# A minibinder against an exposed strand of an anaerobic ribonucleotide reductase activator

A bulky tyrosine stands at the start of an exposed target strand, which continues with alternating hydrophobic and acidic residues. The target is the anaerobic ribonucleoside-triphosphate reductase-activating protein from Brachyspira, or possibly one domain of it. All structures and effects described here are predictions from a structural model, and none has been verified by experiment.

Target sequence: MRLAHINNNSSIYGFGNSFAIWMQGCSLKCKGCWNKSMHDFEGGFYIKTEDLIIQIKESIEKNNIKCVTILGGEPLEQLDELLELMKLIKKLDIGIILYTGYEKEEIISSGKTAIFDYADLLISGRYIEERRNINNHLFGSDNQVMDFLTDRYKNENIINGAYVEIDIDESGKINMYGYPDDFFDIIK

Starting binder, 67 residues: MEREEIERLLIKFREFLERLEEEGVIEIKEYNMSLPSLTGRARAVLPNGDFENFIDKFIEFLRRVDQ

Backbone model:
């Protein structure tokens, strides 16, 4: 599958520690999209699903992650690989939070409903710049909809507030997360 | 980057965060720095929700570090 970025331990993309995955490629062309570098279907890097699962398992042990959060460009543009990944994650007894720019009605009408069998929380809807949201840490704009597809997250509290997370790794790369767009590999 | 450059980056990053907290731009919730591992991580809240002001200051920080 083709990815733009991995954060193997984030505290802002879920309910607790999360393994966050940004999938590469998007055709939706939302105005004011914060992830424009993720639109190119030939951008990012390739990883085998099995190698990604190894990284997830390692982070479960090292960082006590409680979910995998899948966002990026548009995860549904790589539907077969997405479904393969979610099926394998489901075996790990952790949560799955899935973002999509498609509305739930569009997912249903296009026959892509298999994702509903694997995700615990679906966050759907296009980013709309004029409706930018800072009151829910999981939304970019207030038109987006949360669907609790299982009981896993139904009783979790929505965190109010504008959070940012910044990391600097041993190579000197700076990443910033939590503003509606993420700034990866900023130094170079 | 060379080890000494990364160490200076980490120190400047700490100073940047402390300055922004003193100015009320952020409230630091978690901060970890390891010079042996050459790593740093921070989680903060924007008490006024002013992402544009924070981003402007962060971009300015990045420009100074890049020089």
């Amino acid at each position: 599958m083709r990815l733009a970025h991995i954060n193997n331990n984030s505290s802002i993309y879920g309910f607790g520690n999360s393994f966050a995955i940004w999938m590469q490629g998007c055709s939706l062309k939302c105005k004011g999209c914060w992830n424009k570098s993720m639109h190119d279907f030939e951008g990012g890097f390739y990883i085998k699903t099995e190698d990604l699962i190894i990284q997830i398992k390692e982070s479960i042990e090292k960082n006590n992650i409680k979910c995998v959060t899948i966002l990026g460009g548009e995860p549904l543009e790589q539907l077969d690989e997405l479904l393969e990944l979610m099926k394998l994650i489901k075996k790990l007894d952790i949560g799955i939070i899935l973002y999509t720019g498609y509305e739930k009605e569009e997912i249903i009408s296009s026959g892509k409903t298999a994702i509903f069998d694997y995700a615990d929380l679906l966050i759907s809807g296009r980013y709309i710049e004029e409706r930018r949201n800072i009151n829910n840490h999981l939304f970019g704009s207030d038109n987006q909809v949360m669907d609790f597809l299982t009981d896993r997250y139904k009783n979790e509290n929505i965190i109010n507030g504008a959070y940012v997370e910044i990391d600097i790794d041993e190579s000197g790369k700076i990443n910033m997360y939590g503003y509606p767009d993420d700034f990866f590999d900023i130094i170079k | 980057m060379e080890r000494e450059e990364i160490e200076r980056l980490l120190i400047k990053f700490r100073e940047f965060l402390e300055r922004l907290e003193e100015e009320g731009v952020i409230e630091i919730k978690e901060y970890n720095m390891s010079l042996p591992s050459l790593t740093g991580r921070a989680r903060a809240v924007l008490p006024n929700g002013d992402f544009e002001n924070f981003i402007d200051k962060f971009i300015e920080f990045l420009r100074r570090v890049d020089q």

The binder's second strand and the following loop form backbone hydrogen bonds with target A162, V164, I166, I168 and E170. Its two helices cover a hydrophobic surface that includes target I166, I168, I174 and M176. Each variant is compared with the baseline, the best design so far, and all mutations are in the binder.

## The paired strand and the first helix

I6V in the first helix, combined with A42G in the paired strand, leaves predicted binding about the same. The smaller V6 still meets target G172 but exchanges S171 for E170. G42 keeps the backbone bond to target I166, which needs no side chain. Neither mutation is retained.

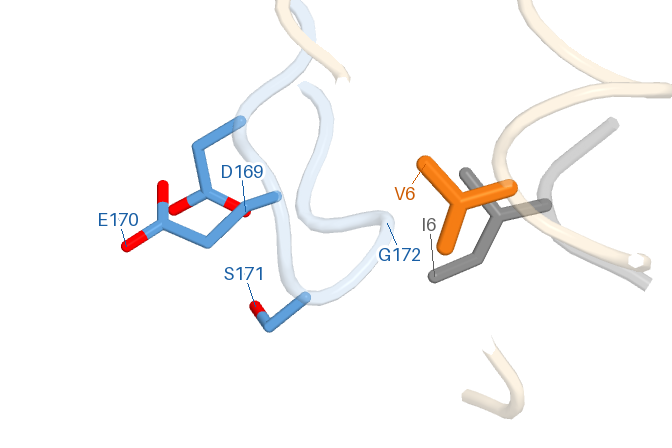
Binder mutation I6V near target E170, S171 and G172, with the old side chain in gray, the new one in orange and target residues in blue. Dashes in these pictures mark polar contacts in a single prediction; the text goes by what most predictions agree on, which may be fewer bonds.

With R41K, in the paired strand, predicted binding is stronger. The arginine hydrogen-bonds to the backbone of target N9, forms a salt bridge with E165 and touches D167. Lysine keeps the N9 bond but only rests against E165, and binder L38 loses its backbone bond to target E170. These losses do not explain the gain, although the shorter cation may fit this polar site better. K41 enters the baseline.

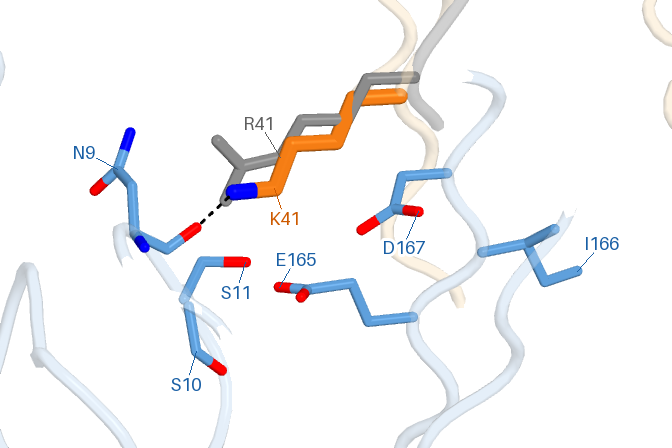
R41K beside target N9, S11, E165 and D167.

R43V, two positions along, is predicted to be helpful. In the baseline, R43 lies against target S11, I12 and Y163, whereas valine contacts Y163 and E165. Target S11 now forms hydrogen bonds with binder E30 and K41. A compact, strand-favoring side chain plausibly suits the tyrosine surface while leaving S11 accessible to these polar partners. V43 is carried forward.

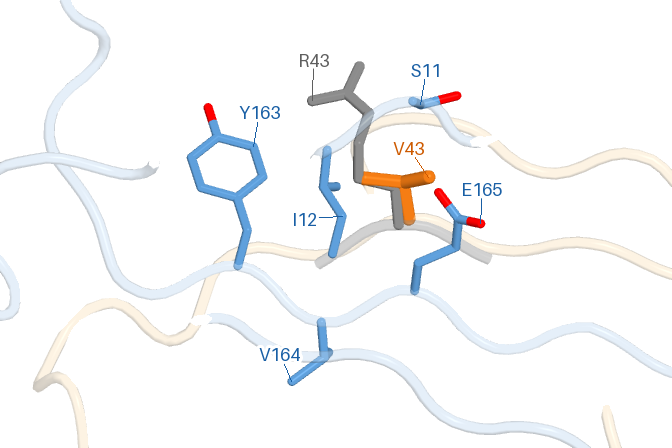
R43V among target S11, I12, Y163 and E165.

Pairing A42L with I59L, in the second helix, makes no appreciable difference to predicted binding. L42 adds side-chain contact with target I166, while L59, like the isoleucine, only grazes target I186. Binder L9, L46 and F51 lose contact with target G172, A162 and V164, respectively, which may offset the addition. The baseline stands.

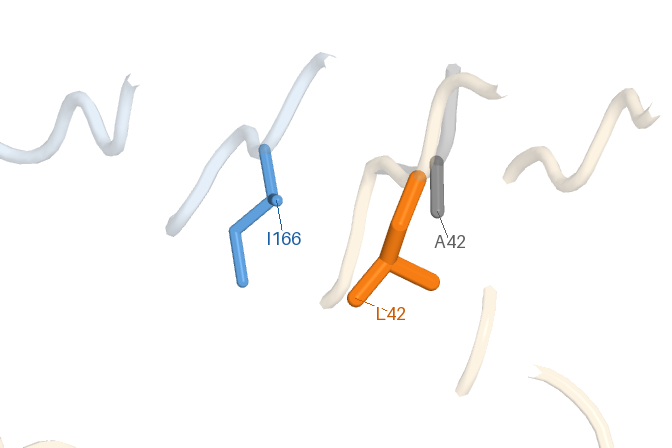
A42L next to target I166.

L9I, in the first helix, is predicted to be harmless. Leucine reaches target I168, G172 and I174, but isoleucine, which branches closer to the backbone, reaches only I168. The wider coverage appears dispensable here, though narrowing it offers no advantage, and L9 stays.

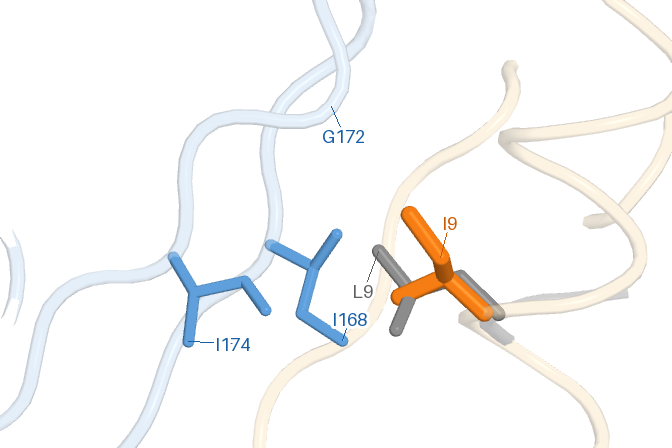
L9I facing target I168, G172 and I174.

For K41L, predicted binding is weaker. Leucine still lies against target E165, but its side chain cannot reproduce the lysine's hydrogen bonds to the N9 backbone and S11. Losing these bonds and placing a hydrocarbon beside an acidic residue probably account for the decline. The baseline keeps K41.

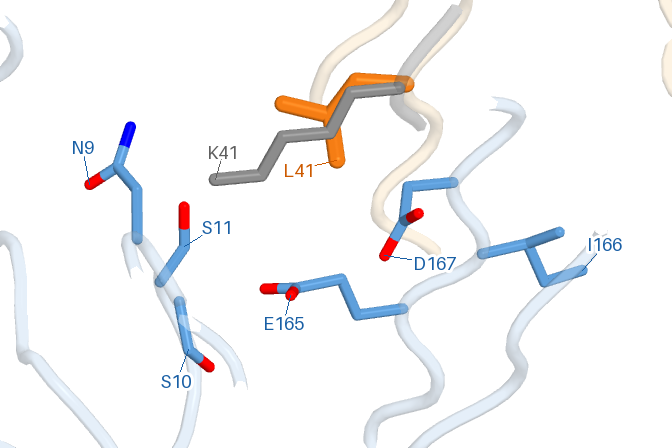
K41L near target N9, S11 and E165.

A42V has a neutral predicted effect and is set aside. Valine preserves the backbone bond to target I166 and, unlike alanine, also touches that residue through its side chain. The same neighboring contacts disappear as with the A42L and I59L pair.

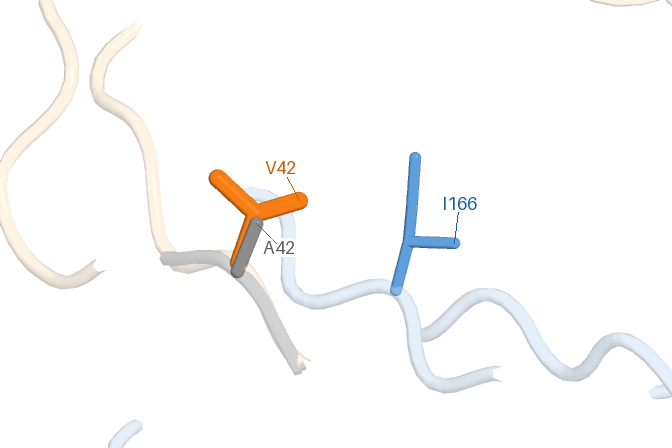
A42V alongside target I166.

A42L on its own leaves predicted binding essentially unchanged. Leucine again adds contact with target I166, while binder L9, L46 and F51 separate from target G172, A162 and P180. Across these variants, extra bulk at position 42 seems to redistribute packing without improving it, and alanine remains.

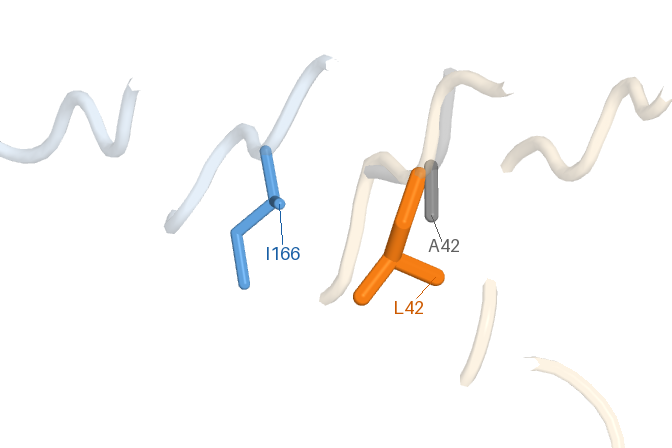
A42L with target I166.

T39N, near the beginning of the paired strand, is predicted to be harmless. Threonine sits against target D169 and E170, whereas asparagine only brushes I168 and D169. The threonine's contacts with this acidic end of the strand therefore seem to contribute little. The mutation is not adopted.

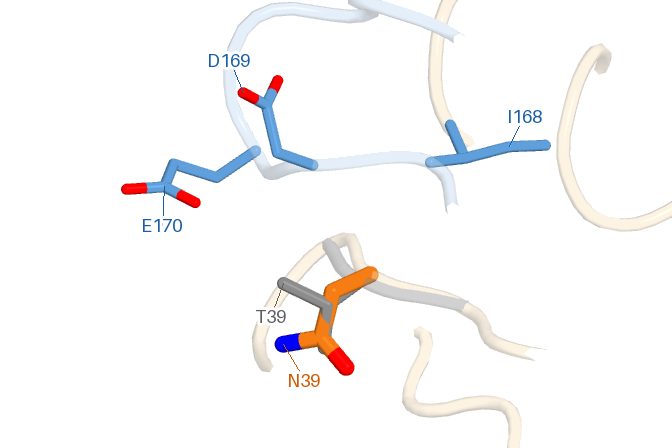
T39N near target I168, D169 and E170.

## The second helix and the strand beside it

F58T, in the second helix, produces little change in predicted binding. The phenylalanine spans target I166, I174, M176 and I187, and the small, polar threonine retains only M176. Binder K41 gains a salt bridge to target E165, which might compensate, but the contacts do not clearly explain this tolerance. F58 is kept.

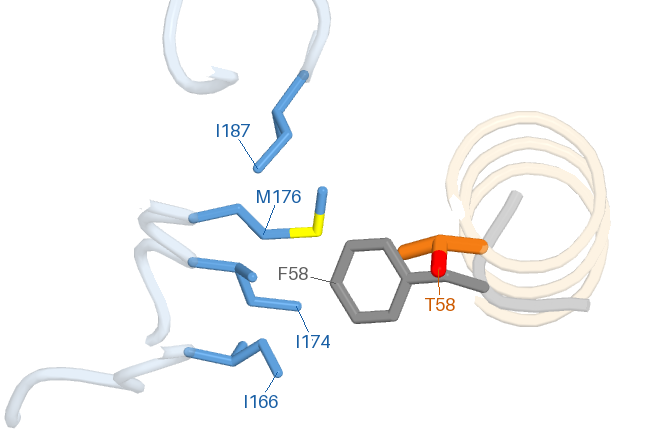
F58T over target I166, I174, M176 and I187.

Together, G40P in the strand and F54L in the second helix are predicted to be harmful. P40 retains a backbone bond with target I168, although proline lacks an amide hydrogen and generally fits poorly in a paired strand. L54 keeps target V164 and M176 but loses I166, and binder I6, L9 and T39 also shed contacts. Proline is a plausible cause, but its effect is not isolated. Both mutations are discarded.

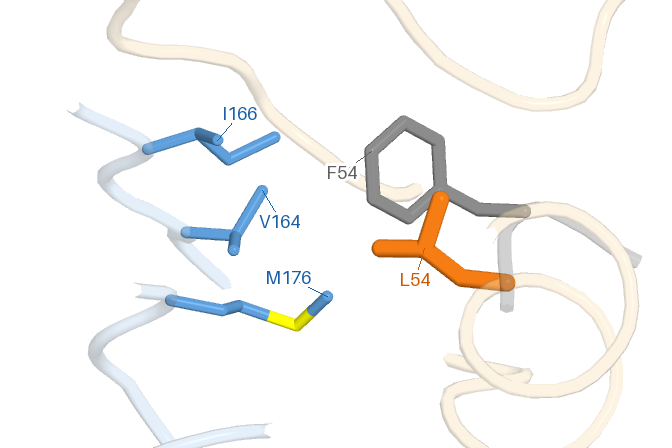
F54L facing target V164, I166 and M176.

Predicted binding is weaker with L46W, in the loop after the strand. Tryptophan keeps the leucine's backbone bond and side-chain contact with target A162, and extends to V164 and Y179. Binder F51, however, loses contact with target A162 and V164. The large ring may compete with F51 for space, so its wider reach brings no net benefit. L46 remains.

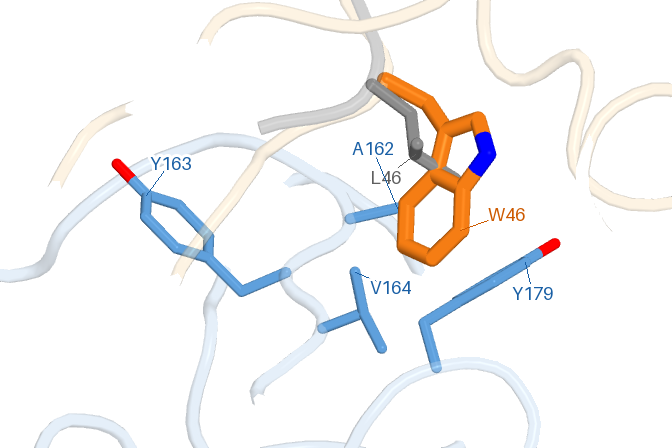
L46W among target A162, Y163, V164 and Y179.

The combination of A44L, in the strand, and F54I is predicted to be harmless. L44 keeps the backbone bond to target V164 without adding side-chain contact. I54 gives up the phenylalanine's contacts with target I166 and M176 and only skims V164. An aromatic ring at 54 thus appears nonessential, at least alongside L44. The baseline is unchanged.

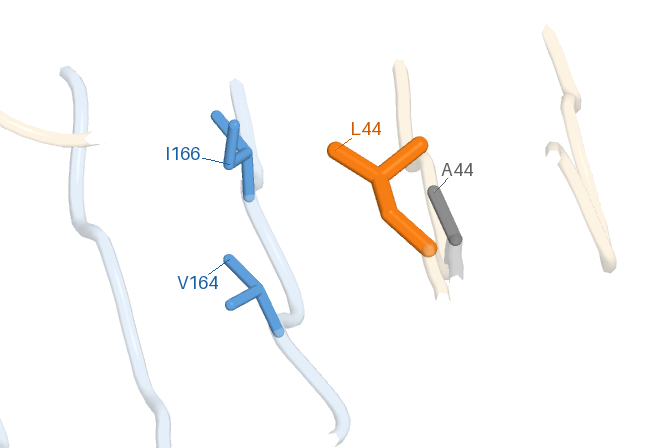
A44L beside target V164 and I166.

When A44V is combined with I59M, predicted binding is stronger. V44 maintains the backbone bond to target V164, and M59 settles against target I186, which isoleucine scarcely reaches. Binder V43 gains target I12, and L46 shifts its side chain from A162 toward V164 and Y179. Valine's preference for strands and methionine's flexible reach could each help, but neither is tested alone. Both join the baseline.

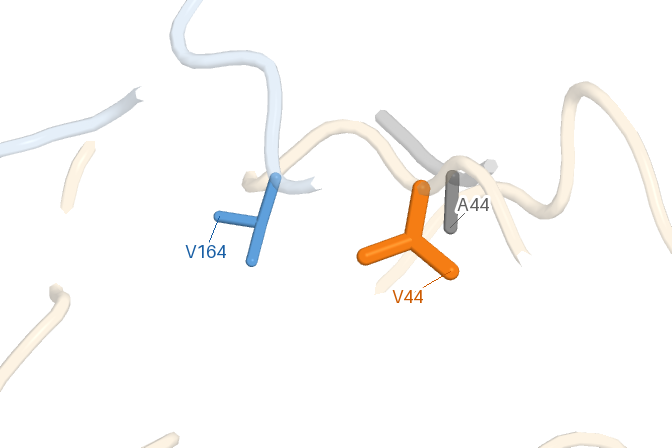
A44V opposite target V164.

K41N together with F54R makes predicted binding much weaker. The short, neutral N41 hydrogen-bonds to target E165 but loses N9 and S11. R54 finds no stable target contact, abandoning the phenylalanine's hold on I166 and M176. The bonds from binder E30 to target S11 and from binder L38 to target E170 also disappear. Shortening residue 41 and placing a charge by a hydrophobic surface may both contribute, and neither mutation is kept.

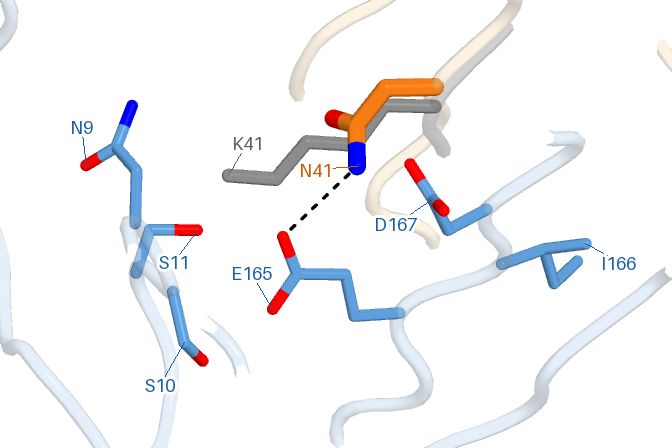
K41N near target N9, S11, E165 and D167.

## The resulting complex

The best design overall carries R41K, R43V, A44V and I59M. Its predicted binding is much stronger than that of the starting binder, and its interface is modelled with confidence.

Final sequence: MEREEIERLLIKFREFLERLEEEGVIEIKEYNMSLPSLTGKAVVVLPNGDFENFIDKFMEFLRRVDQ

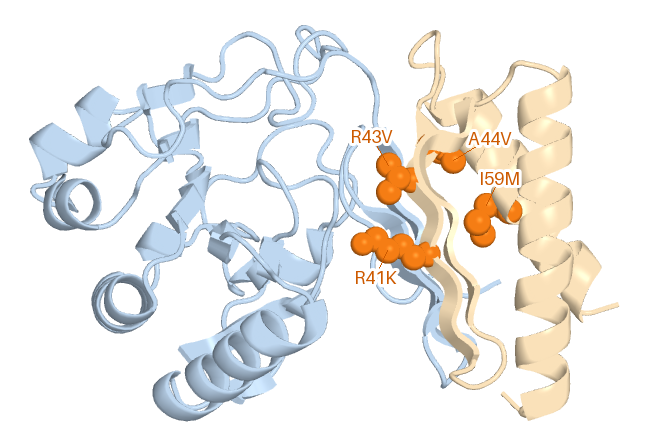
The whole final complex, with the target in pale blue, the binder in pale orange and the side chains that differ from the start as orange spheres.

## What the target wants from a binder

The predictions favor a strand that pairs with the target through the backbones of binder residues 38, 40, 42, 44 and 46. Position 41 does best with lysine, which reaches target N9 and S11, and position 43 with a compact valine against Y163. Valine at 44 and methionine at 59, the latter reaching target I186, are favored as a pair.

Hydrophobic helix residues complete the modelled interface. Binder L9, L10 and F13 cover target I168, F54 and F58 lie over target M176, and F51 contacts target W34, Y179 and F183. At the rim, binder E52 and D66 form salt bridges with target R132 and K188, although their value is untested. The substitutions tried at 6, 9, 39, 42 and 58 are tolerated but bring no predicted gain.

The predictions argue against leucine at 41 and tryptophan at 46. They also disfavor proline at 40 paired with leucine at 54, and especially asparagine at 41 paired with arginine at 54. Added contact alone is a poor guide here, since a larger side chain can gain it while its neighbors lose theirs.